Binding Protein G12 with a helical minibinder

The starting design is a 93-residue minibinder that lays two helices against its target, Protein G12 from Hermetia illucens. None of the binders here has been made or tested, so every structure and every effect on binding is a prediction.

Target sequence: MKVLALVLAAVALCSAAPREEGPGCRAPNGGGLVPVLEEFIDMIPLDQVLEILLTAITSDPEVQTVMEYLSGEEFHGILLSIKNDPEFNDLISFCCQELYIDAAYYINFVLGILGFPEIRSDRAYRAGGLKGMLDEILALVPLDALESLLNEKLATDYYLQLAFKKINSDEFGAVIERLQANVAYVDMKDRLRGYGVDVDGIIDFINKIFHR

Starting design: HLSPKEKAKKKRKKRLKIQSKFYKVLLKFARELLAFLEAKLAELEEELADGDGDDDEEIKAKIKKLKARIKTMKKIIKKYTKKHEDVKAEIKQ

A model of the two together, with the target as the first chain:
Amino acid sequence: MKVLALVLAAVALCSAAPREEGPGCRAPNGGGLVPVLEEFIDMIPLDQVLEILLTAITSDPEVQTVMEYLSGEEFHGILLSIKNDPEFNDLISFCCQELYIDAAYYINFVLGILGFPEIRSDRAYRAGGLKGMLDEILALVPLDALESLLNEKLATDYYLQLAFKKINSDEFGAVIERLQANVAYVDMKDRLRGYGVDVDGIIDFINKIFHR
Amino acid sequence: HLSPKEKAKKKRKKRLKIQSKFYKVLLKFARELLAFLEAKLAELEEELADGDGDDDEEIKAKIKKLKARIKTMKKIIKKYTKKHEDVKAEIKQ
Repeated sequence: MKVLALVLAAVALCSAAPREEGPGCRAPNGGGLVPVLEEFIDMIPLDQVLEILLTAITSDPEVQTVMEYLSGEEFHGILLSIKNDPEFNDLISFCCQELYIDAAYYINFVLGILGFPEIRSDRAYRAGGLKGMLDEILALVPLDALESLLNEKLATDYYLQLAFKKINSDEFGAVIERLQANVAYVDMKDRLRGYGVDVDGIIDFINKIFHR
Repeated sequence: HLSPKEKAKKKRKKRLKIQSKFYKVLLKFARELLAFLEAKLAELEEELADGDGDDDEEIKAKIKKLKARIKTMKKIIKKYTKKHEDVKAEIKQ
């Protein structure tokens, strides 16, 4: 959910960017998946989420250590292995052609945010700071309302139905399996568990929403 | 060759530079989110101007909520832009 909220924020930001006339993933007559995603984004008080993030990155040594990790080569290697996966690139093309969303733009925007040079912190003694930040953010996310909107749109919206069908496809599953076998990804999960993050609970929740 | 005091000053300066980079990135994100919210507000105001009157109360409620979020975003950007400038100034000392 936390990653999904950030991805939805990035999608919203990119949808607001000025677009001139030209080729792209633009739907005929302005449809596609983007308007549906905007409804989910509207439920999240991103202004309050952002203030929590800004406070934590400036005052919490454990959060700063995690940010250094996310800006480092190990995490970027995970993202590059996904970006270079041929079936992942086929999924990007599907998003553009069938869902009318430029997924590559949003992914590159998120990577740009996380693309810090390597930064070190010597504060390895504290636990709970990252978990505390994540708990504050989760308290702001109206999970029941988001689930209700999801169920409604899955019953009524063609583009969301198509997206979920793709998420449950063998092609998407193969990309996920390669990620799960990635040693850096496994190490990332262990690091987060060491910080007190309930990684398995987060993954189970994501799978409940997306059936993966 | 570096004394303990010189090592401590160098480490503090490195920490301030890390903090400045975090402010820069998150403030870029905040400004882009503000631009998105302002674009949505313009869209809703156009919809209200084009409407037949029956849906106007729903659109007005959405506009009111969105204006409050935009106001909050502007306050956040102002606050942390100042904090970022203070950090940059301290780095230069």

Along the binder's first helix, Ile18, Phe22, Val25, Leu26 and Phe29 cover a hydrophobic surface that includes target Leu54, Ile57, Met67, Phe109, Ile113 and Ile119. Farther along, binder Phe36 rests against target Glu38, and binder Lys40 pairs with target Asp42. The second helix runs past target Asp47, Glu51 and Thr55. Each candidate is made from the best design so far and compared with it, and its mutations are carried forward only if it ranks higher.

1. Is predicted binding lower or higher after mutating binder Phe22 to Leu, Glu32 to Lys and Ala35 to Lys? Lower. Phe22 sits among target Ile57, Met67, Phe116 and Ile119, while the other two residues have no steady partner. The candidate cannot be placed reliably on the target, so its contacts are unknown. Leucine may fill the hydrophobic patch less fully, but the three mutations cannot be judged separately.

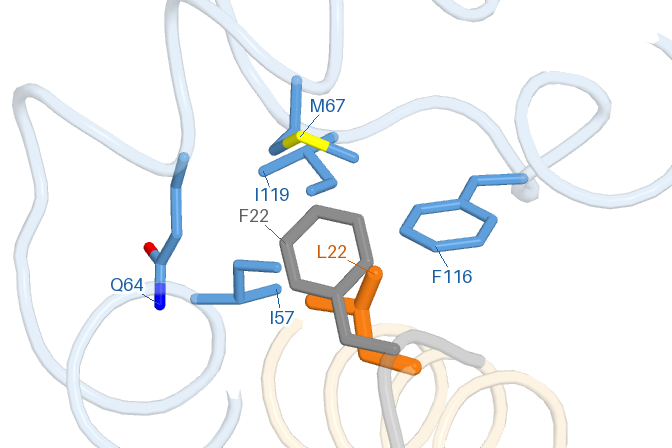
Binder Phe22 to Leu, with the old side chain gray, the new one orange, and target Ile57, Gln64, Met67, Phe116 and Ile119 blue. Each close-up shows one of several predicted models, with close polar atoms joined by dashes; a bond that most other predictions lack is treated as absent in the text.

2. Were the binder to carry Ile76 to Arg, how would it fare? Likely worse than the starting design. Ile76 lies against target Asp47 and Glu51, apparently inviting partners for a positive charge, yet the arginine candidate has no dependable binding position. A compact, branched side chain may fit here better than a long, flexible one.

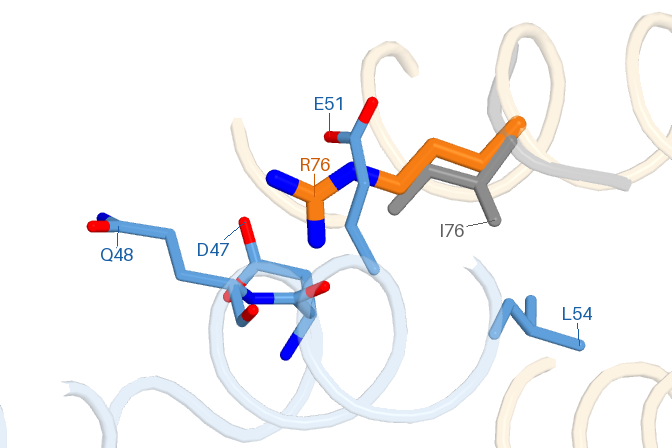
Binder Ile76 to Arg, overlaid on the earlier pose, near target Asp47, Gln48, Glu51 and Leu54.

3. Is the binder improved by mutating Tyr80 to Leu? It appears not; predicted binding worsens. Tyr80 leans on target Leu54 and forms a hydrogen bond with target Thr55. Leucine's contacts are uncertain, but it has neither a ring nor a polar group, which may matter at this partly polar site.

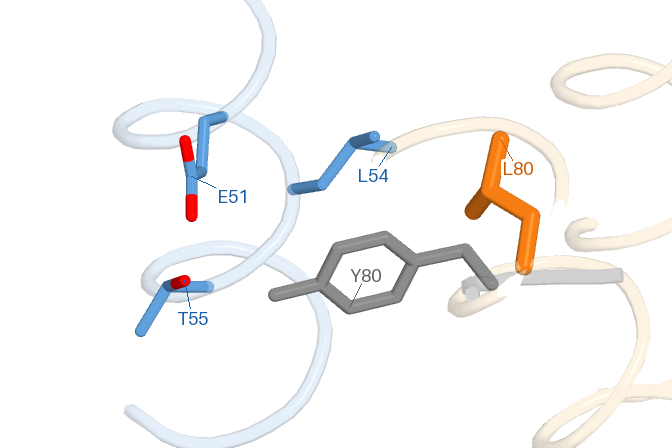
Binder Tyr80 to Leu beside target Glu51, Leu54 and Thr55.

4. Binder Arg15 to Glu, Glu32 to Tyr and Ile76 to Arg: a good idea or a bad one? A bad one, as computed binding drops. Beforehand, Arg15 is near target Arg123, Glu32 has no regular contact, and Ile76 touches target Asp47 and Glu51. Afterward, no clear arrangement emerges. Arg76 is already unfavorable alone, so this says little about Tyr32.

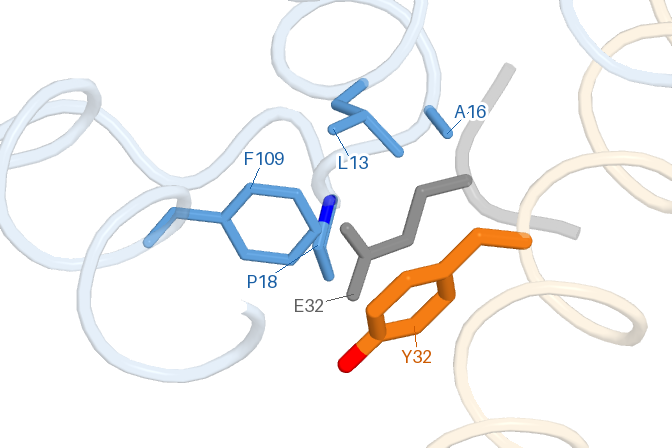
Binder Glu32 to Tyr with target Leu13, Ala16, Pro18 and Phe109.

5. Does mutating binder Arg69 to Tyr leave modelled binding lower or higher? Lower. Arg69 only grazes target Asp42, Ile44, Leu46 and Asp47, and where tyrosine would settle is unclear. With two aspartates nearby, a positive charge may help even without close contact.

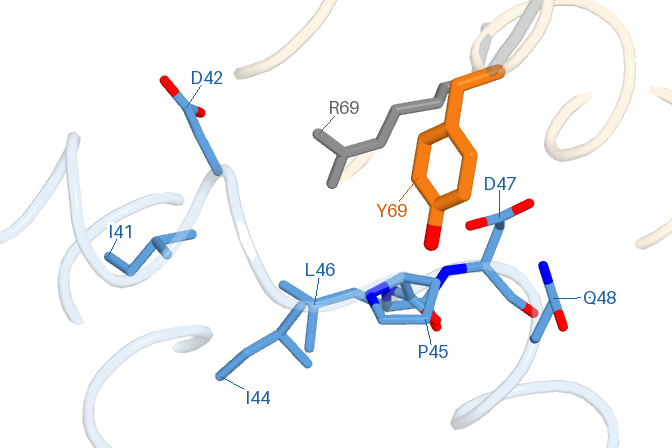
Binder Arg69 to Tyr, overlaid on the earlier pose, near target Asp42, Ile44, Leu46 and Asp47.

6. How would the binder fare with Arg15 to Glu alone? Likely worse than the best design so far. Arg15 lies close to target Arg123, so reversing its charge might be expected to turn repulsion into attraction. The candidate yields no trustworthy complex, however, and the contacts do not explain the result.

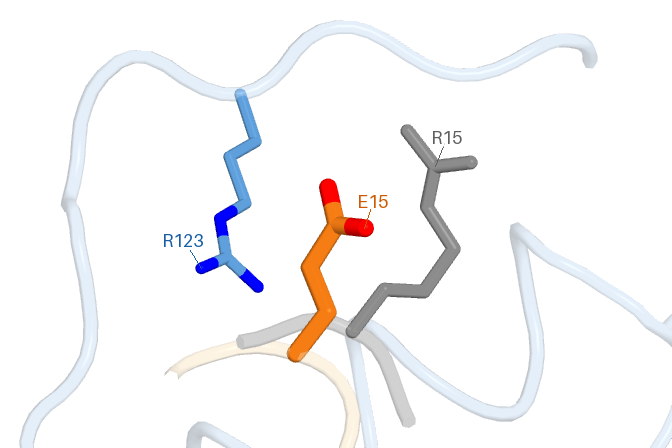
Binder Arg15 to Glu beside target Arg123.

7. Does mutating Arg69 to Pro improve the binder? Apparently not; binding is predicted to weaken. Arginine's light contact around target Asp42 and Asp47 gives way to an uncertain placement. Proline removes the positive charge and lacks the backbone hydrogen that a helix uses for bonding, so it may also distort the binder's second helix.

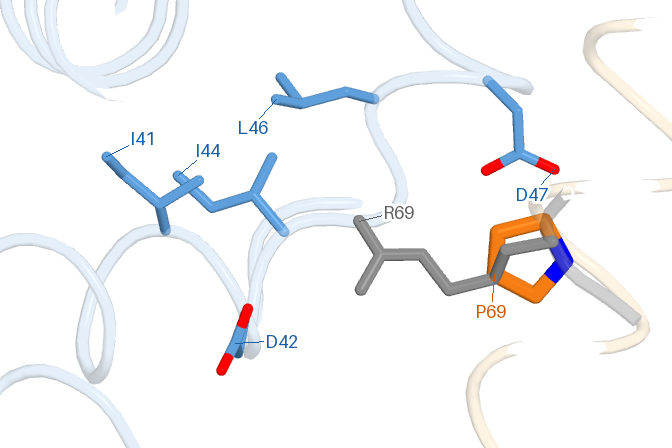
Binder Arg69 to Pro, overlaid on the earlier pose, near target Ile41, Asp42, Ile44, Leu46 and Asp47.

8. Is mutating binder Lys79 to Gln good or bad for binding? Bad; the expected affinity falls. Lys79 makes a salt bridge with target Glu51. The new contacts cannot be read reliably, but neutral glutamine cannot supply that charge pairing, a plausible reason for the loss.

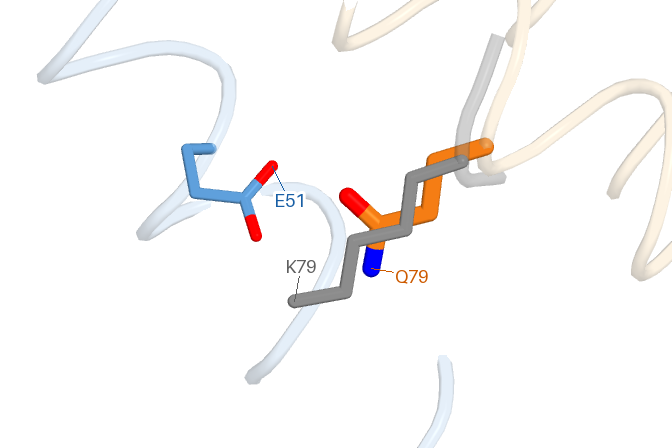
Binder Lys79 to Gln beside target Glu51.

9. Is computed binding lower or higher after mutating binder Lys40 to Tyr? Lower, so the starting design remains in place. Lys40 forms a salt bridge with target Asp42, while the tyrosine candidate finds no convincing fit. This acidic spot may prefer a positive side chain to a neutral ring.

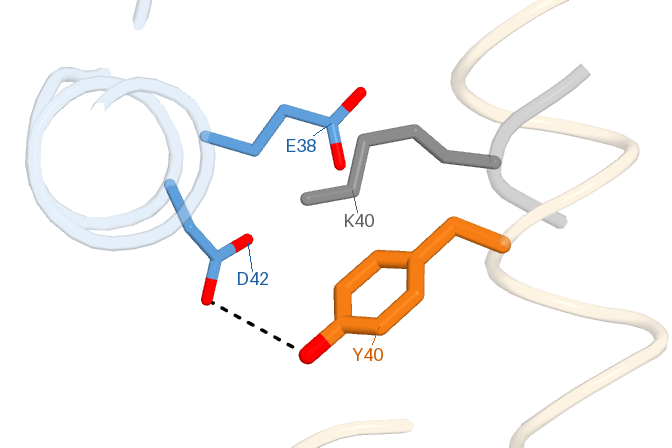
Binder Lys40 to Tyr near target Glu38 and Asp42.

10. Were the binder to carry Phe36 to Tyr, how would it compare? Likely far better, and this candidate becomes the best design so far. The ring still rests on target Glu38, and its added hydroxyl forms a hydrogen bond with target Asp42, probably anchoring this end of the helix. Contacts shift elsewhere too: binder Ile18 reaches target Glu68 and binder Gln19 meets target Ile57, while the losses include the salt bridge from binder Lys11 to target Asp122.

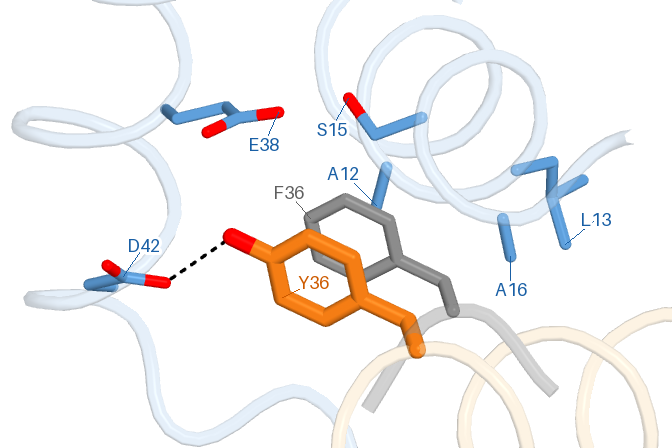
Binder Phe36 to Tyr among target Leu13, Ala16, Glu38 and Asp42.

11. Is this binder improved by mutating Arg69 to Met? It appears not; predicted binding is far worse. In the Tyr36 design, binder Arg69 makes a salt bridge with target Asp47, whereas the methionine candidate cannot be positioned with confidence. Methionine is long and flexible but uncharged, so all three replacements tried here point toward a need for the positive charge.

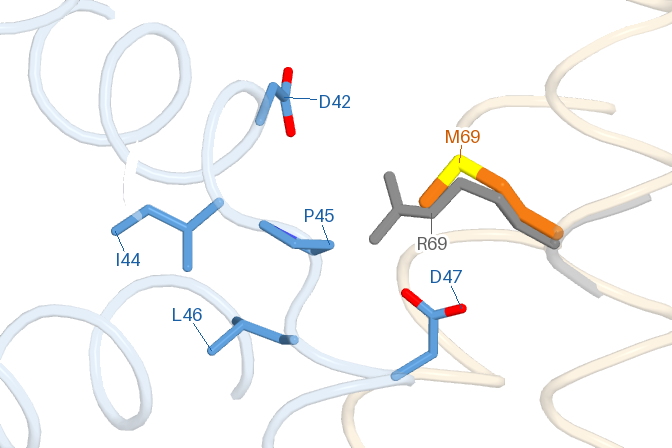
Binder Arg69 to Met, overlaid on the earlier pose, near target Asp42, Leu46 and Asp47.

12. Binder Tyr80 to His: a good idea or a bad one? A good one; predicted affinity rises, and His80 is carried forward. Histidine keeps the contact with target Leu54 and forms a hydrogen bond with target Glu51 in place of Thr55. Together with the leucine result, this suggests that the site suits a ring able to form hydrogen bonds. Elsewhere, binder Lys14 gains a salt bridge with target Glu68, and binder Lys24 meets target Ile113.

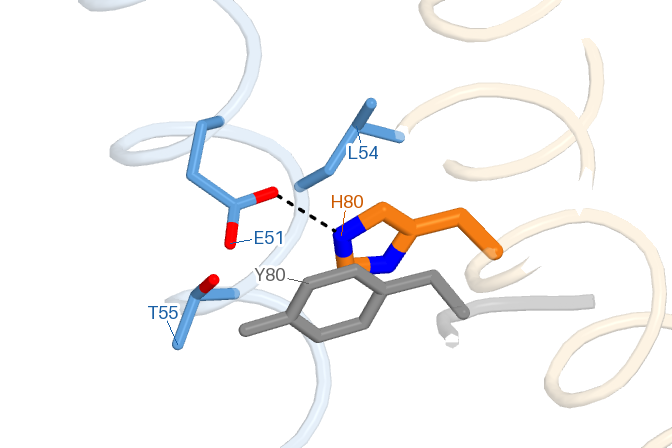
Binder Tyr80 to His beside target Glu51, Leu54 and Thr55.

13. Is modelled binding lower or higher after mutating binder Tyr36 to Phe? Lower. Without its hydroxyl, the ring loses the hydrogen bond to target Asp42 and lies against target Leu13 instead of Glu38. The contacts just gained by binder Lys14 and Lys24 also disappear. This reversal supports the idea that the hydroxyl helps position the helix, and Tyr36 stays.

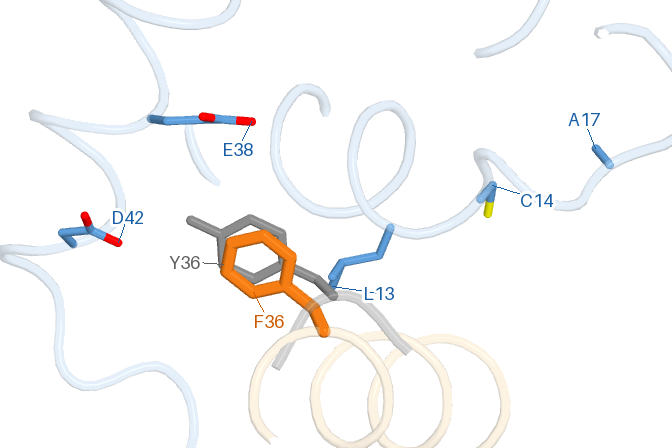
Binder Tyr36 to Phe among target Leu13, Cys14, Ala17, Glu38 and Asp42.

14. How would the binder fare with Ile18 to Leu? Likely worse than the best design so far. Isoleucine touches target Met67, Glu68 and Ile119, but leucine keeps only Glu68, and nearby binder Lys14 loses its hold on target Glu68 and Ile119. Isoleucine and leucine are the same size, so the position of the branch probably matters.

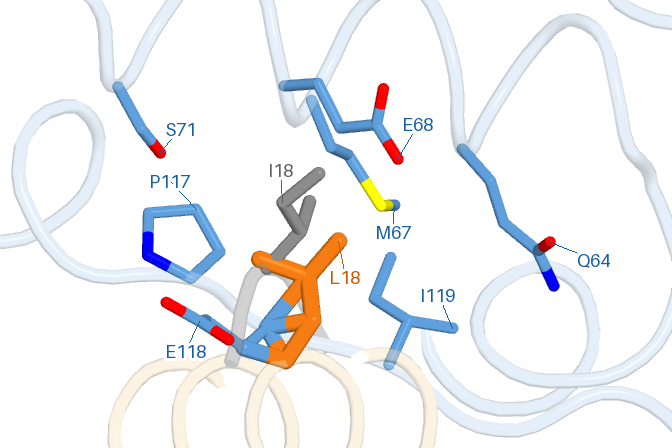
Binder Ile18 to Leu near target Met67, Glu68, Ser71 and Ile119.

15. Does mutating Lys28 to Phe improve the binder? It appears not; computed binding is about the same, and the candidate is set aside. Lysine forms a salt bridge with target Glu21 and a hydrogen bond with target Tyr105, while lying against that tyrosine and target Phe109. Phenylalanine gives up the polar links but touches both rings and target Tyr106. The added aromatic packing may roughly repay the loss.

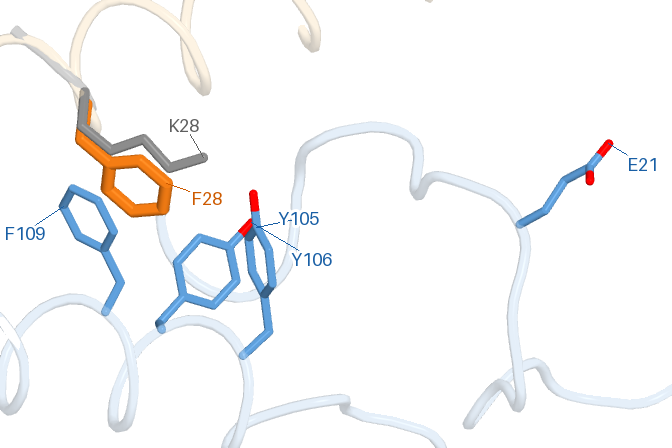
Binder Lys28 to Phe with target Glu21, Tyr105, Tyr106 and Phe109.

16. Is mutating binder Ala30 to Gly good or bad for binding? Neither, really. Predicted binding holds steady, and Ala30 stays. Both residues merely brush target Leu50, which suggests that alanine's methyl group adds little to the interface.

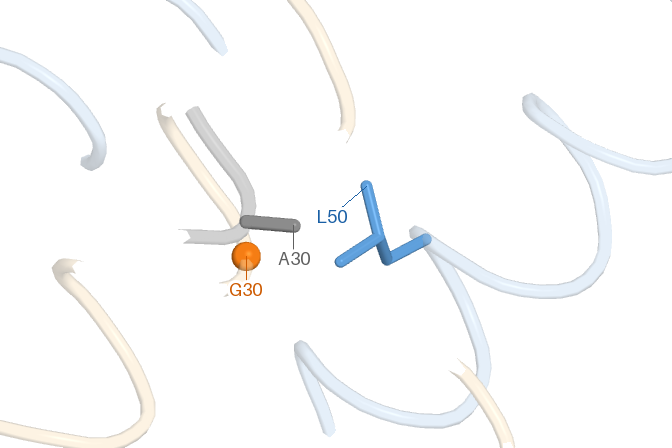
Binder Ala30 to Gly beside target Leu50.

17. Is expected binding lower or higher after mutating binder Phe22 to Ala, Ala30 to Ile and Lys40 to Tyr? Far lower. The mutations remove a ring lying against target Ile57, Met67 and Leu70, add bulk near target Leu50, and remove the charge paired with target Asp42. No reliable bound structure results. Losing the ring could leave a hydrophobic gap, but Tyr40 is unfavorable alone in an earlier candidate, and the blame cannot be divided.

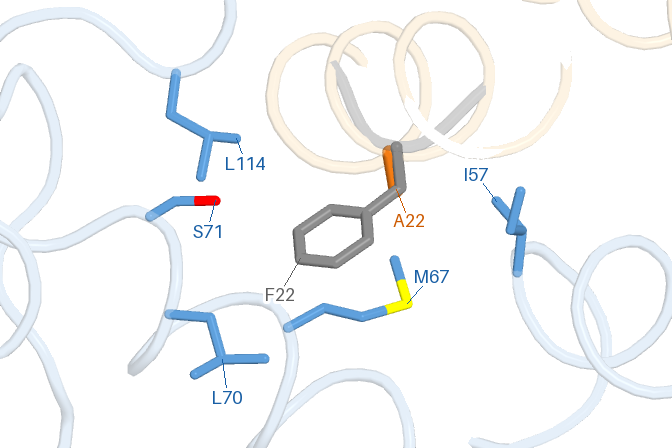
Binder Phe22 to Ala, overlaid on the earlier pose, among target Ile57, Met67, Leu70 and Leu114.

18. Were the binder to carry Val25 to Ile, Lys28 to Phe and Ala39 to Arg, how would it fare? Likely better than the best design so far, and all three mutations are kept. Ile25 retains valine's contact with target Ile113 and also reaches Leu114. Phe28 again trades polar links for packing against target Tyr105, Tyr106 and Phe109. Arg39 stays against target Pro18 and adds a salt bridge with target Glu38. Since Phe28 alone makes little difference, the gain probably comes from Ile25, Arg39 or the combination.

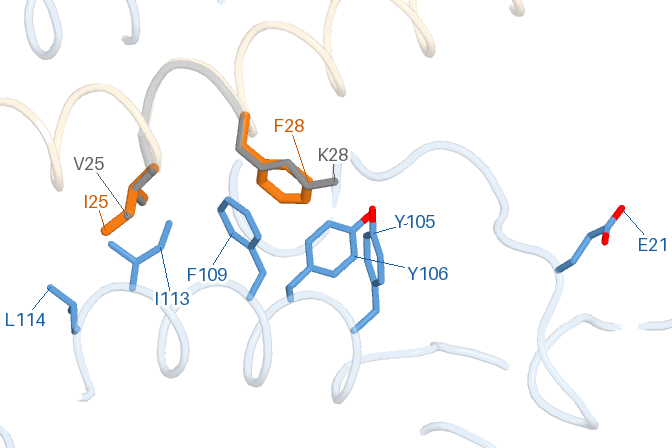
Binder Lys28 to Phe and Val25 to Ile with target Glu21, Tyr105, Tyr106, Phe109, Ile113 and Leu114.

Candidate 18 is the best design overall and is predicted to bind far better than the start, with a confidently modelled interface. It carries Val25 to Ile, Lys28 to Phe, Phe36 to Tyr, Ala39 to Arg and Tyr80 to His.

Final design: HLSPKEKAKKKRKKRLKIQSKFYKILLFFARELLAYLERKLAELEEELADGDGDDDEEIKAKIKKLKARIKTMKKIIKKHTKKHEDVKAEIKQ

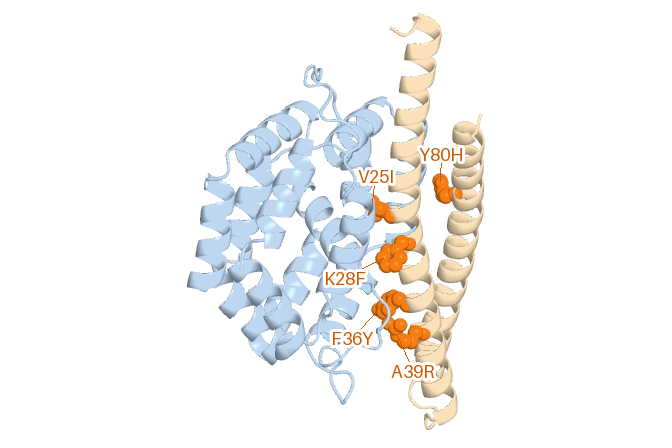
The whole final complex, with the target pale blue, the binder pale orange and the side chains that differ from the start as orange spheres.

Against this target, the predictions favor a first helix with a well-fitted hydrophobic face. That means isoleucine at binder position 18 against target Met67, and a large ring at 22 among target Ile57, Met67, Leu70 and Leu114, although position 22 is only ever changed alongside others. Binder Ile25, Leu26 and Phe29 continue this face, position 28 accepts lysine or phenylalanine, and position 30 accepts alanine or glycine.

At the target's acidic patches, the predictions favor hydrogen-bond donors and positive charges. The clearest cases are binder Tyr36 with target Asp42 and binder Arg69 with target Asp47. Binder Arg39 and Lys40 pair with target Glu38 in the final design, while binder Lys79 and the polar ring of His80 engage target Glu51.

The predictions argue against removing the hydroxyl at binder position 36, neutralizing 40, 69 or 79, or placing leucine at 18 or 80. They also caution against matching charges by proximity alone: binder Glu15 and Arg76 each look complementary to their target neighbors, yet each is predicted to weaken binding.